Shaping a nanobody against a DUF416 family protein

How does a binder grip a surface where greasy and charged side chains sit side by side? This largely helical site on a DUF416 family protein from Pseudomonadota poses that problem. Covering hydrocarbon is generally favorable, but covering a polar group strips away water, and the binder must offer something in return. Every structure and outcome here is a computed prediction, and nothing has been measured at the bench.

Target sequence: MLKLISEETIARPLSLSANKKVAFMLLLYERMAPELRAFASTEKFDLFCVQRAREEFWRSLTGDSFVSWSQLREDILGAAPDSEVFGSLAASFALNAALVAAEIAGFLADGQDNHILEAIGYARDSLHAKATMEMEGLVYNKLVDDYVEAHPLVQQERRAEEEDVGFLSTMQDPPWSANIVSMLKSRAEAQQSLVATKE

Starting nanobody: EVQLVESGGGLVKPGGSLRLSCAASGFTVSRLLMAWFRQAPGKEREFVSAITRAGITYYADSVKGRFTISRDNAKNSLYLQMNSLRAEDTAVYYCAAGNLLSGSFGFDYWGQGTLVTVSS

Predicted structure:
């Protein structure tokens, strides 16, 4: 199981302190959250549970959250969009965002680094599908791997992950002040415009 | 040590059906992104369908509604059910697997392919 993942490929996020790992996954979630919000707006899907969980995650970074993380994880999983019911890629991207939120709650509950790996995997699954499906109107002239690798959204996510590890590594450990959390939210917001589907 | 072995290809008339299988060894199929690709003579390899670790499926527009990807974790196998086959579906079909956590957004493992011919 651990041997399926290169130690070099995943070592940088795993080197963060526990609360910085939460911040890393939360920034990752925030890059995916526009997919969940767009899906919810289109399908009139209730985001209350996941949105409340997001607020608790941010509060955990200031030391102000006192929820049962294992219960919150189960609540998120129960509220996540069922992509088989909706039958669309948008539902699948929304599901993956909710699954990242569930992994954040799981990490807060048990501290296991497997949650970080799963969260990164869900984000990359969505990006792979997006890049692959954007080729469908054209005859593919390259191996899918080369096209997907060069895709702007894939490259943006790689940079965001690398930059977030580097950025978080320079900070003191949480708990953080409200000002620091506000700055992180602004950073996440700026990253969202790079990931969201343009219309 | 990782192997992907496709089977189930053959000759079929337009409108017919085939089911392709891909037996995997060396990895658990539920832990990787699994996909089918195809390459027609004289053409570039193209995406057909994928199934994510979470079980989410997606399809090329050209096959959507006609093809169904699935996996059987107990048999460690991937399947492609192909219905309403057309002449343009004639190709060598490849099973592929990718570990997106490896730092690459590519498919690391490929089968040798199975030929599907759709001809009247």

Residues are numbered sequentially along each chain, not by an antibody scheme. All changes are in the nanobody, whose binding loops are CDR1, CDR2 and CDR3. Each mutant is built on and compared with the baseline, the best design so far.

The first mutant has valine in place of Thr52 in CDR2 and methionine in place of Phe105 in CDR3. Thr52 rests against target Asp125. Phe105 lies among target Arg124, Val148, Val154 and Arg158, with a backbone hydrogen bond to Glu149. Predicted affinity is much lower, and the baseline stands. No reliable pose emerges, so there are no new contacts to read. The starting arrangement may depend on the threonine's hydroxyl, the phenylalanine's ring, or both.

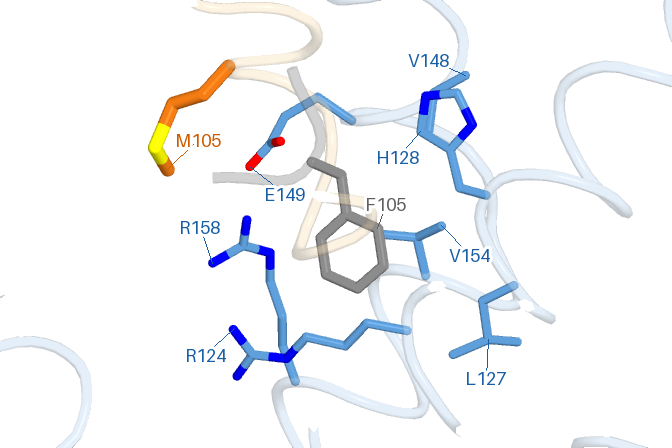
Methionine in place of Phe105, overlaid on the baseline pose near target Arg124, Val148 and Val154, with the old side chain gray, the new one orange and target residues blue. Here and below, any dashes link polar atoms that lie close in one sampled model; the description keeps to bonds found in a majority of the models.

Next come leucine in place of Tyr58 in CDR2 and aspartate in place of Gly103 in CDR3. Tyr58 touches target Leu89, Ala129, Thr132 and Met133 and hydrogen-bonds to His128, while Gly103 only grazes Arg124. The modelled interaction gets weaker, so neither change stays. The pose is uncertain, but leucine's side chain cannot form a hydrogen bond, which may be part of the cost.

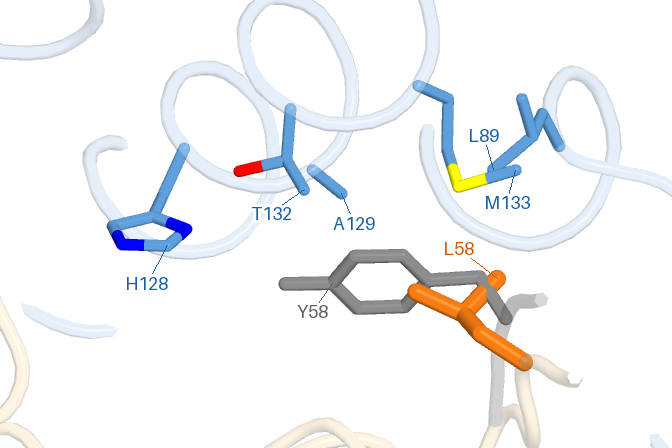
Leucine in place of Tyr58, with target Leu89, His128, Thr132 and Met133.

The third mutant puts glutamine in place of Leu101 and isoleucine in place of Phe105, both in CDR3. Leu101 sits on target Leu117, Ile120 and Gly121, and Phe105 on the patch around Val148. This is expected to be a much weaker binder and is dropped. It has no dependable pose, though a polar amide plausibly suits the leucine's greasy surroundings poorly.

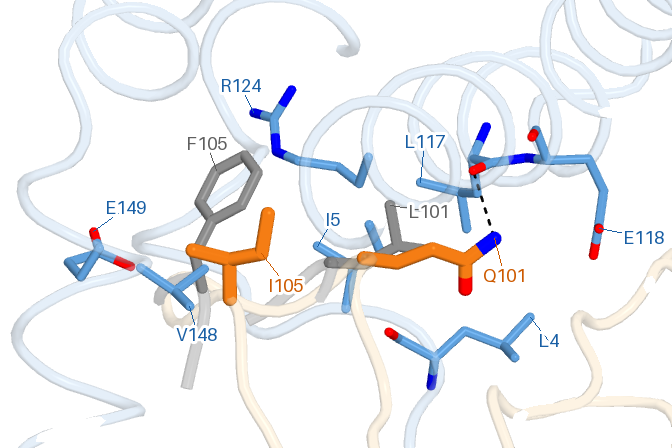
Glutamine in place of Leu101 and isoleucine in place of Phe105, with target Leu117, Arg124 and Val148.

The same contacts are at stake with lysine in place of Leu101 and leucine in place of Phe105. Predicted affinity falls far below the baseline's, and the mutant cannot be placed with confidence. Burying a charge near target Leu117 is probably costly, but that effect cannot be separated from losing the ring.

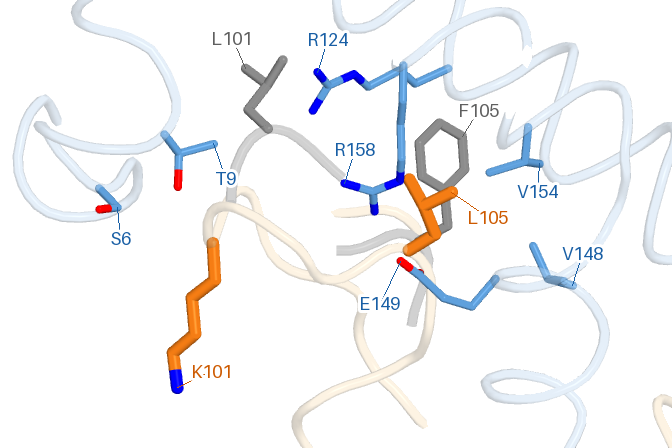
Lysine in place of Leu101 and leucine in place of Phe105, overlaid on the baseline pose near target Thr9, Arg124 and Val148.

Another mutant carries lysine in place of Thr52, which meets target Asp125, and glutamate in place of Gly103, which skims target Arg124. The modelled interaction gets much weaker, and both are discarded. Each new charge looks complementary to its neighbor, yet no trustworthy pose results. These long side chains may lack the room or geometry to form salt bridges.

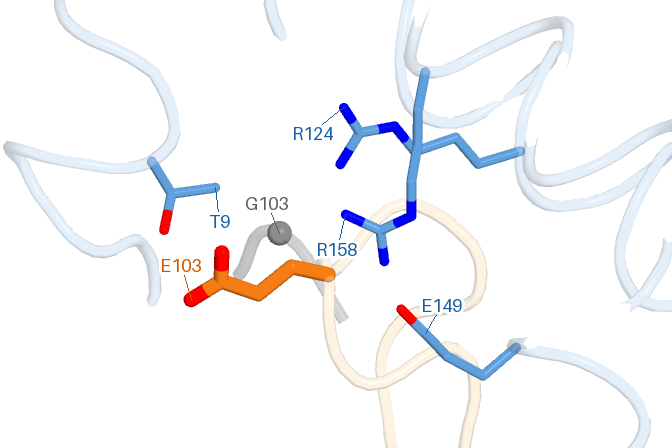
Glutamate in place of Gly103, overlaid on the baseline pose near target Arg124, Glu149 and Arg158.

The sixth mutant has threonine in place of Tyr59 in CDR2 and methionine in place of Phe107 in CDR3. Tyr59 hardly reaches target Met133, whereas Phe107 leans on target His128. Predicted affinity is lower, leaving the baseline unchanged. With the pose unresolved, one can only suspect that a flexible chain covers the histidine less well than a flat ring.

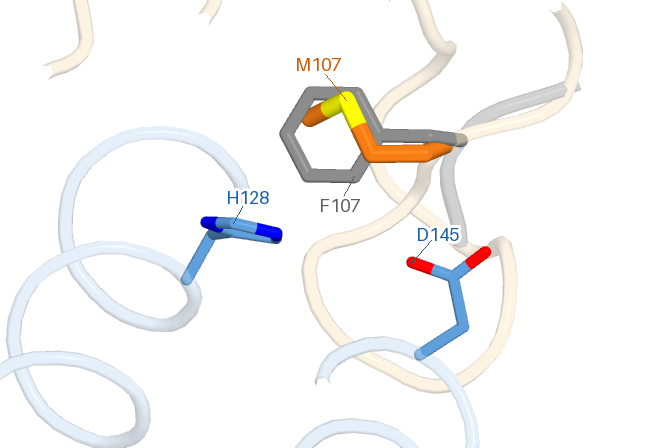
Methionine in place of Phe107, overlaid on the baseline pose near target His128 and Asp145.

Now glycine goes in place of both Ser102 and Phe105 in CDR3. The serine has no steady partner, while the phenylalanine contacts the target's Val148 patch. A much weaker binder is expected, and the mutant is set aside. No clear pose is found. The glycines may loosen the loop as well as removing contact surface.

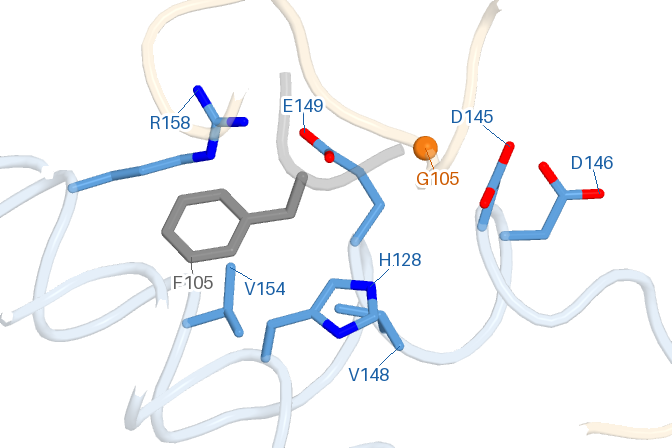
Glycine in place of Phe105, overlaid on the baseline pose near target Val148, Glu149 and Val154.

The eighth mutant pairs leucine in place of Arg53, in CDR2, with serine in place of Phe105. Arg53 forms a salt bridge with target Glu118 and touches Gly121, and Phe105 occupies the Val148 patch. Predicted affinity is much lower, so the starting design remains the baseline. The pose is again unreliable, and giving up a charge pair and a broad contact together may leave too little to hold it.

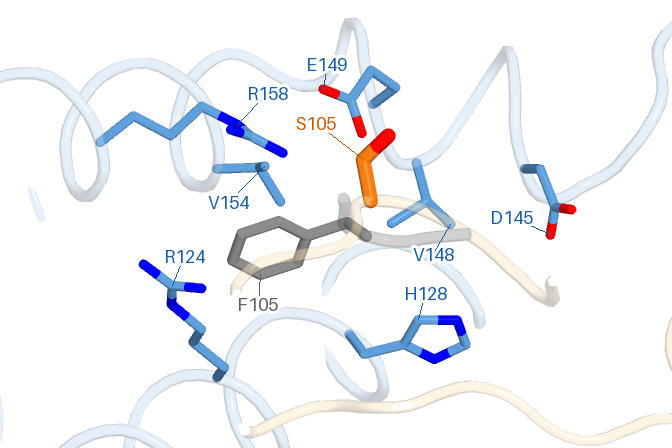
Serine in place of Phe105, overlaid on the baseline pose near target Arg124, Val148 and Arg158.

Within CDR2, the next mutant puts phenylalanine in place of Ala54 and isoleucine in place of Tyr58. Ala54 lightly brushes target Asn96, Leu99 and Tyr122, and Tyr58 hydrogen-bonds to target His128 while covering its neighbors. The modelled interaction weakens greatly, and neither change is kept. Without a credible pose, crowding at position 54 and the lost hydroxyl at 58 are both possible causes.

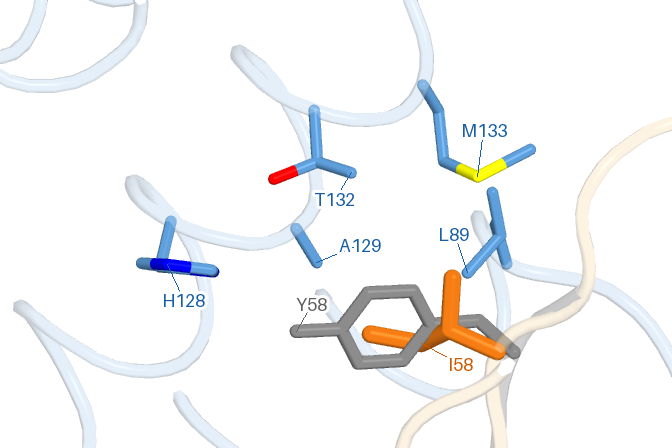
Isoleucine in place of Tyr58, overlaid on the baseline pose near target His128, Thr132 and Met133.

The tenth mutant has tyrosine in place of Thr52 and serine in place of Gly106 in CDR3. Thr52 lies against target Asp125, and Gly106 is only just within reach of target Asp145 and Glu149. Predicted affinity is higher, and this becomes the baseline. Tyr52 keeps the Asp125 contact, extends over target His128 and Ala129, and hydrogen-bonds to His128, while Ser106 settles against Asp145. These gains seem to outweigh some losses: the binder's Tyr58 gives up its own bond to His128, and its framework residues Glu44 and Phe47 lose contacts.

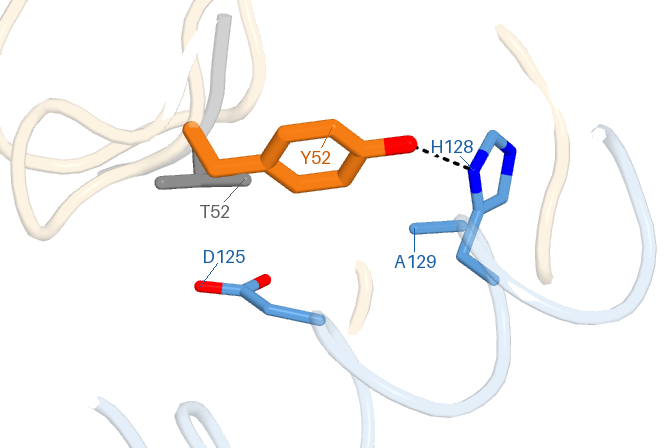
Tyrosine in place of Thr52, with target Asp125, His128 and Ala129.

On that baseline come leucine in place of Ile56, in CDR2, and serine in place of Phe105. Ile56 touches target Ser92. Phe105 now contacts target Arg124, His128, Val148, Glu149 and Val154. The mutant is expected to be a much stronger binder, and both changes carry forward.

The pose shifts. Leu56 reaches target Phe93 and Ala129 as well as Ser92, while Ser105 merely skims Tyr140 and Asp145. The binder's Ser106 gains a hydrogen bond to target His128, and its Arg53 gains one to the backbone of target Gly121. Serine at 105 was also in the eighth mutant, so context matters. Perhaps, with Arg53 retained and Tyr52 and Leu56 present, removing the ring lets the nanobody settle into a better position.

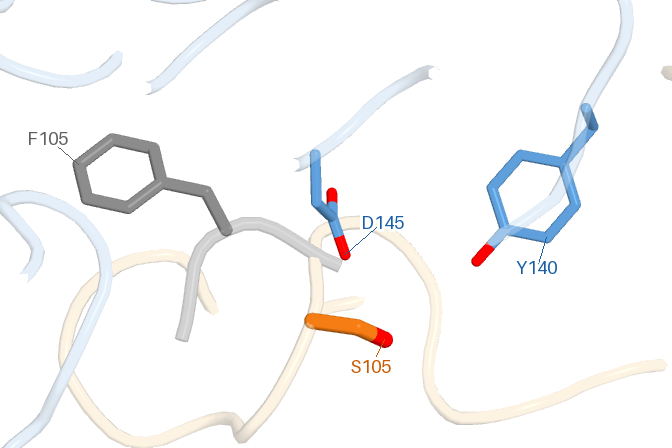
Serine in place of Phe105 near target Tyr140 and Asp145, with the old binder overlaid on the new pose.

The twelfth mutant has asparagine in place of Tyr58 and isoleucine in place of Leu101. Here Tyr58 touches target Ala129 and Met133 and hydrogen-bonds to Thr132. Leu101 contacts target Ile10, Leu117, Ile120 and Gly121, and its backbone pairs with that of Glu7. The modelled interaction gets stronger, giving a new baseline. Asn58 preserves the Thr132 bond and the Met133 contact. Ile101 stays on Ile10, Leu117 and Gly121, with its backbone now bonded to target Arg124. In the framework, the binder's Phe47 switches its backbone pairing from target Leu138 to Val139. Both changes appear to keep the useful chemistry in a different shape, though neither can be credited alone.

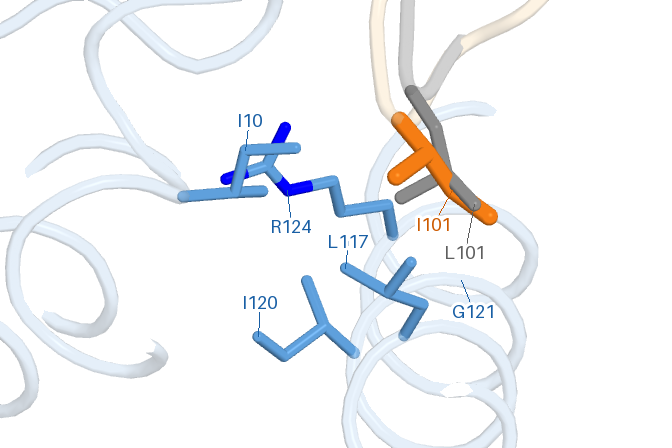
Isoleucine in place of Leu101, with target Ile10, Leu117, Gly121 and Arg124.

Next are valine in place of Thr57, in CDR2, and tyrosine in place of Ile101. Thr57 grazes target Leu89 and Met133, and Ile101 occupies the nonpolar patch by target Ile10 and Leu117. Predicted affinity drops sharply, so the baseline holds. Val57 makes little contact. Tyr101 gains a hydrogen bond to target Glu118 but loses Ile10, and the binder's backbone at 100 and 101 no longer bonds to target Arg124. The ring is probably too bulky for the loop to seat closely.

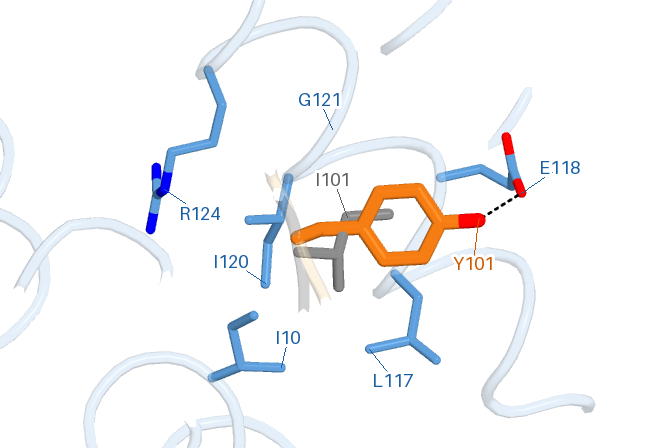
Tyrosine in place of Ile101, with target Ile10, Leu117, Glu118 and Arg124.

The fourteenth mutant puts proline in place of Ser104 and alanine in place of Ser106, both in CDR3. Ser104 brushes target Lys3 and Ile5, while Ser106 hydrogen-bonds to target His128 and Asp145. It is expected to be a far weaker binder and is not retained. The pose moves, both new residues make only glancing contact, and the binder's Leu100 leaves target Ile5. Losing the hydroxyl at 106 is a likely cause, although proline's rigid backbone could also distort the loop.

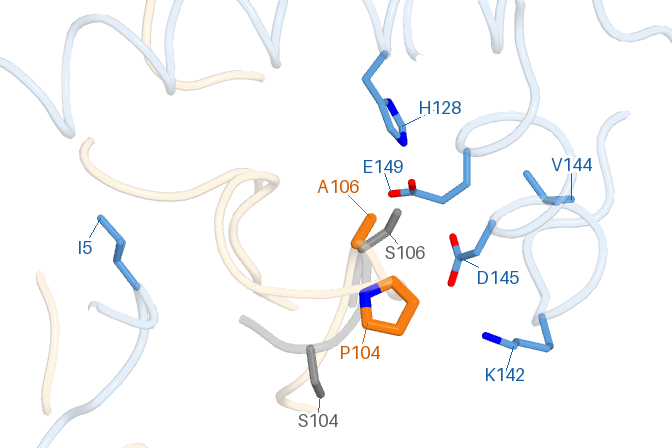
Proline in place of Ser104 and alanine in place of Ser106, with target Ile5, His128 and Asp145.

Another mutant has histidine in place of Arg31, in CDR1, and glutamine in place of Tyr52. Arg31 forms a salt bridge with target Glu118. Tyr52 covers target Asp125, His128 and Ala129, hydrogen-bonding to the histidine and to the alanine's backbone. The modelled interaction gets much weaker, and the baseline stays. In an altered pose, His31 and Gln52 scarcely meet the target, and the binder's Leu56 loses target Phe93. Histidine is shorter than arginine and mostly neutral, and glutamine lacks a broad ring, so either could be responsible.

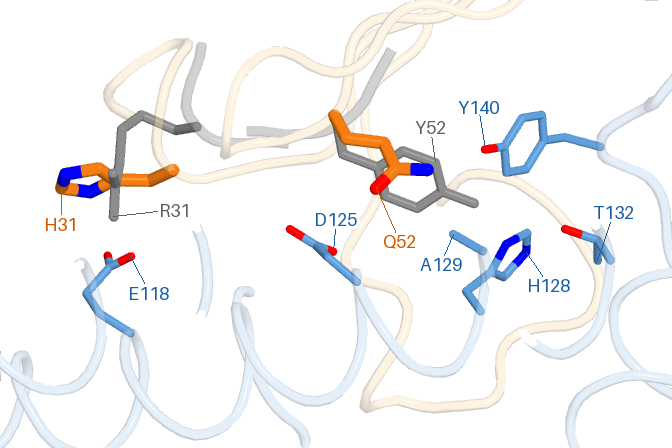
Histidine in place of Arg31 and glutamine in place of Tyr52, with target Glu118, Asp125 and His128.

The sixteenth mutant carries phenylalanine in place of Asn58 and tyrosine in place of Ser105. Asn58 hydrogen-bonds to target Thr132 and touches Met133, while Ser105 only skirts target Ile5 and Asp145. Predicted affinity is much lower, and the changes are dropped. Phe58 touches the same residues without the hydrogen bond. Tyr105 makes extensive contact with the target's Val148 patch, but the pose shifts and the binder's Phe47 loses its hold on target Val139. Filling that patch may come at the expense of better contacts elsewhere.

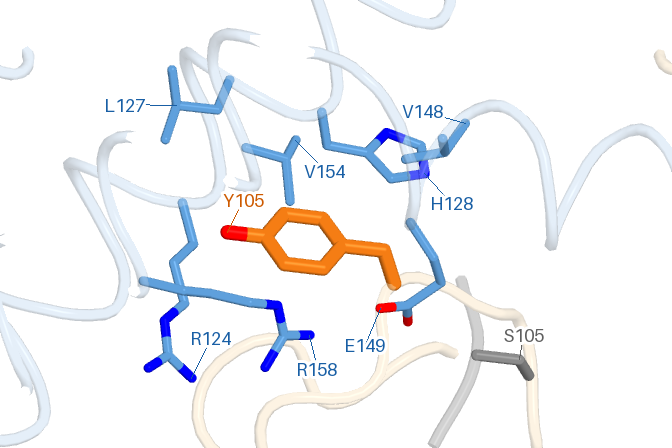
Tyrosine in place of Ser105 near target Arg124, Val148 and Val154, with the old binder overlaid on the new pose.

The best design overall is the twelfth mutant, which differs from the start by Tyr52, Leu56, Asn58, Ile101, Ser105 and Ser106. Its predicted affinity is much higher than the starting nanobody's, and its interface is modelled with confidence.

Final nanobody: EVQLVESGGGLVKPGGSLRLSCAASGFTVSRLLMAWFRQAPGKEREFVSAIYRAGLTNYADSVKGRFTISRDNAKNSLYLQMNSLRAEDTAVYYCAAGNLISGSSSFDYWGQGTLVTVSS

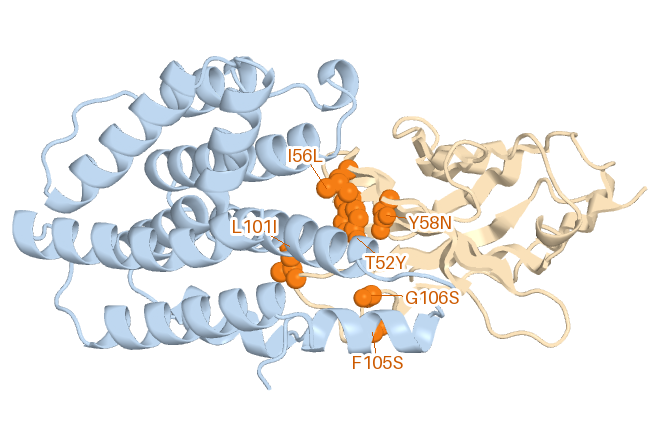
The whole final complex, with the target pale blue, the binder pale orange and the side chains that differ from the start as orange spheres.

Because the changes came in pairs, preferences at single positions remain inferences. The predictions favor a binder centered on the target's helical stretch from Leu117 to Met133. On the binder, that means arginines at 31 and 53 facing the acidic residues, a tyrosine at 52 offering both ring and hydroxyl, and aliphatic side chains at 56, 100 and 101. They also favor a hydrogen-bonding side chain at 58 for target Thr132, and serine at 106 for target His128 and Asp145. The framework contributes too, with the backbones of binder Arg45 and Phe47 pairing with target Asn141 and Val139.

The predictions argue against polar, charged or bulky residues at binder position 101, purely nonpolar ones at 58, and giving up the salt bridges to target Glu118. Position 105 depends on its setting: every mutant of the starting design that removes the ring fares badly, but with the rest of the final interface in place, the predictions favor a small serine there.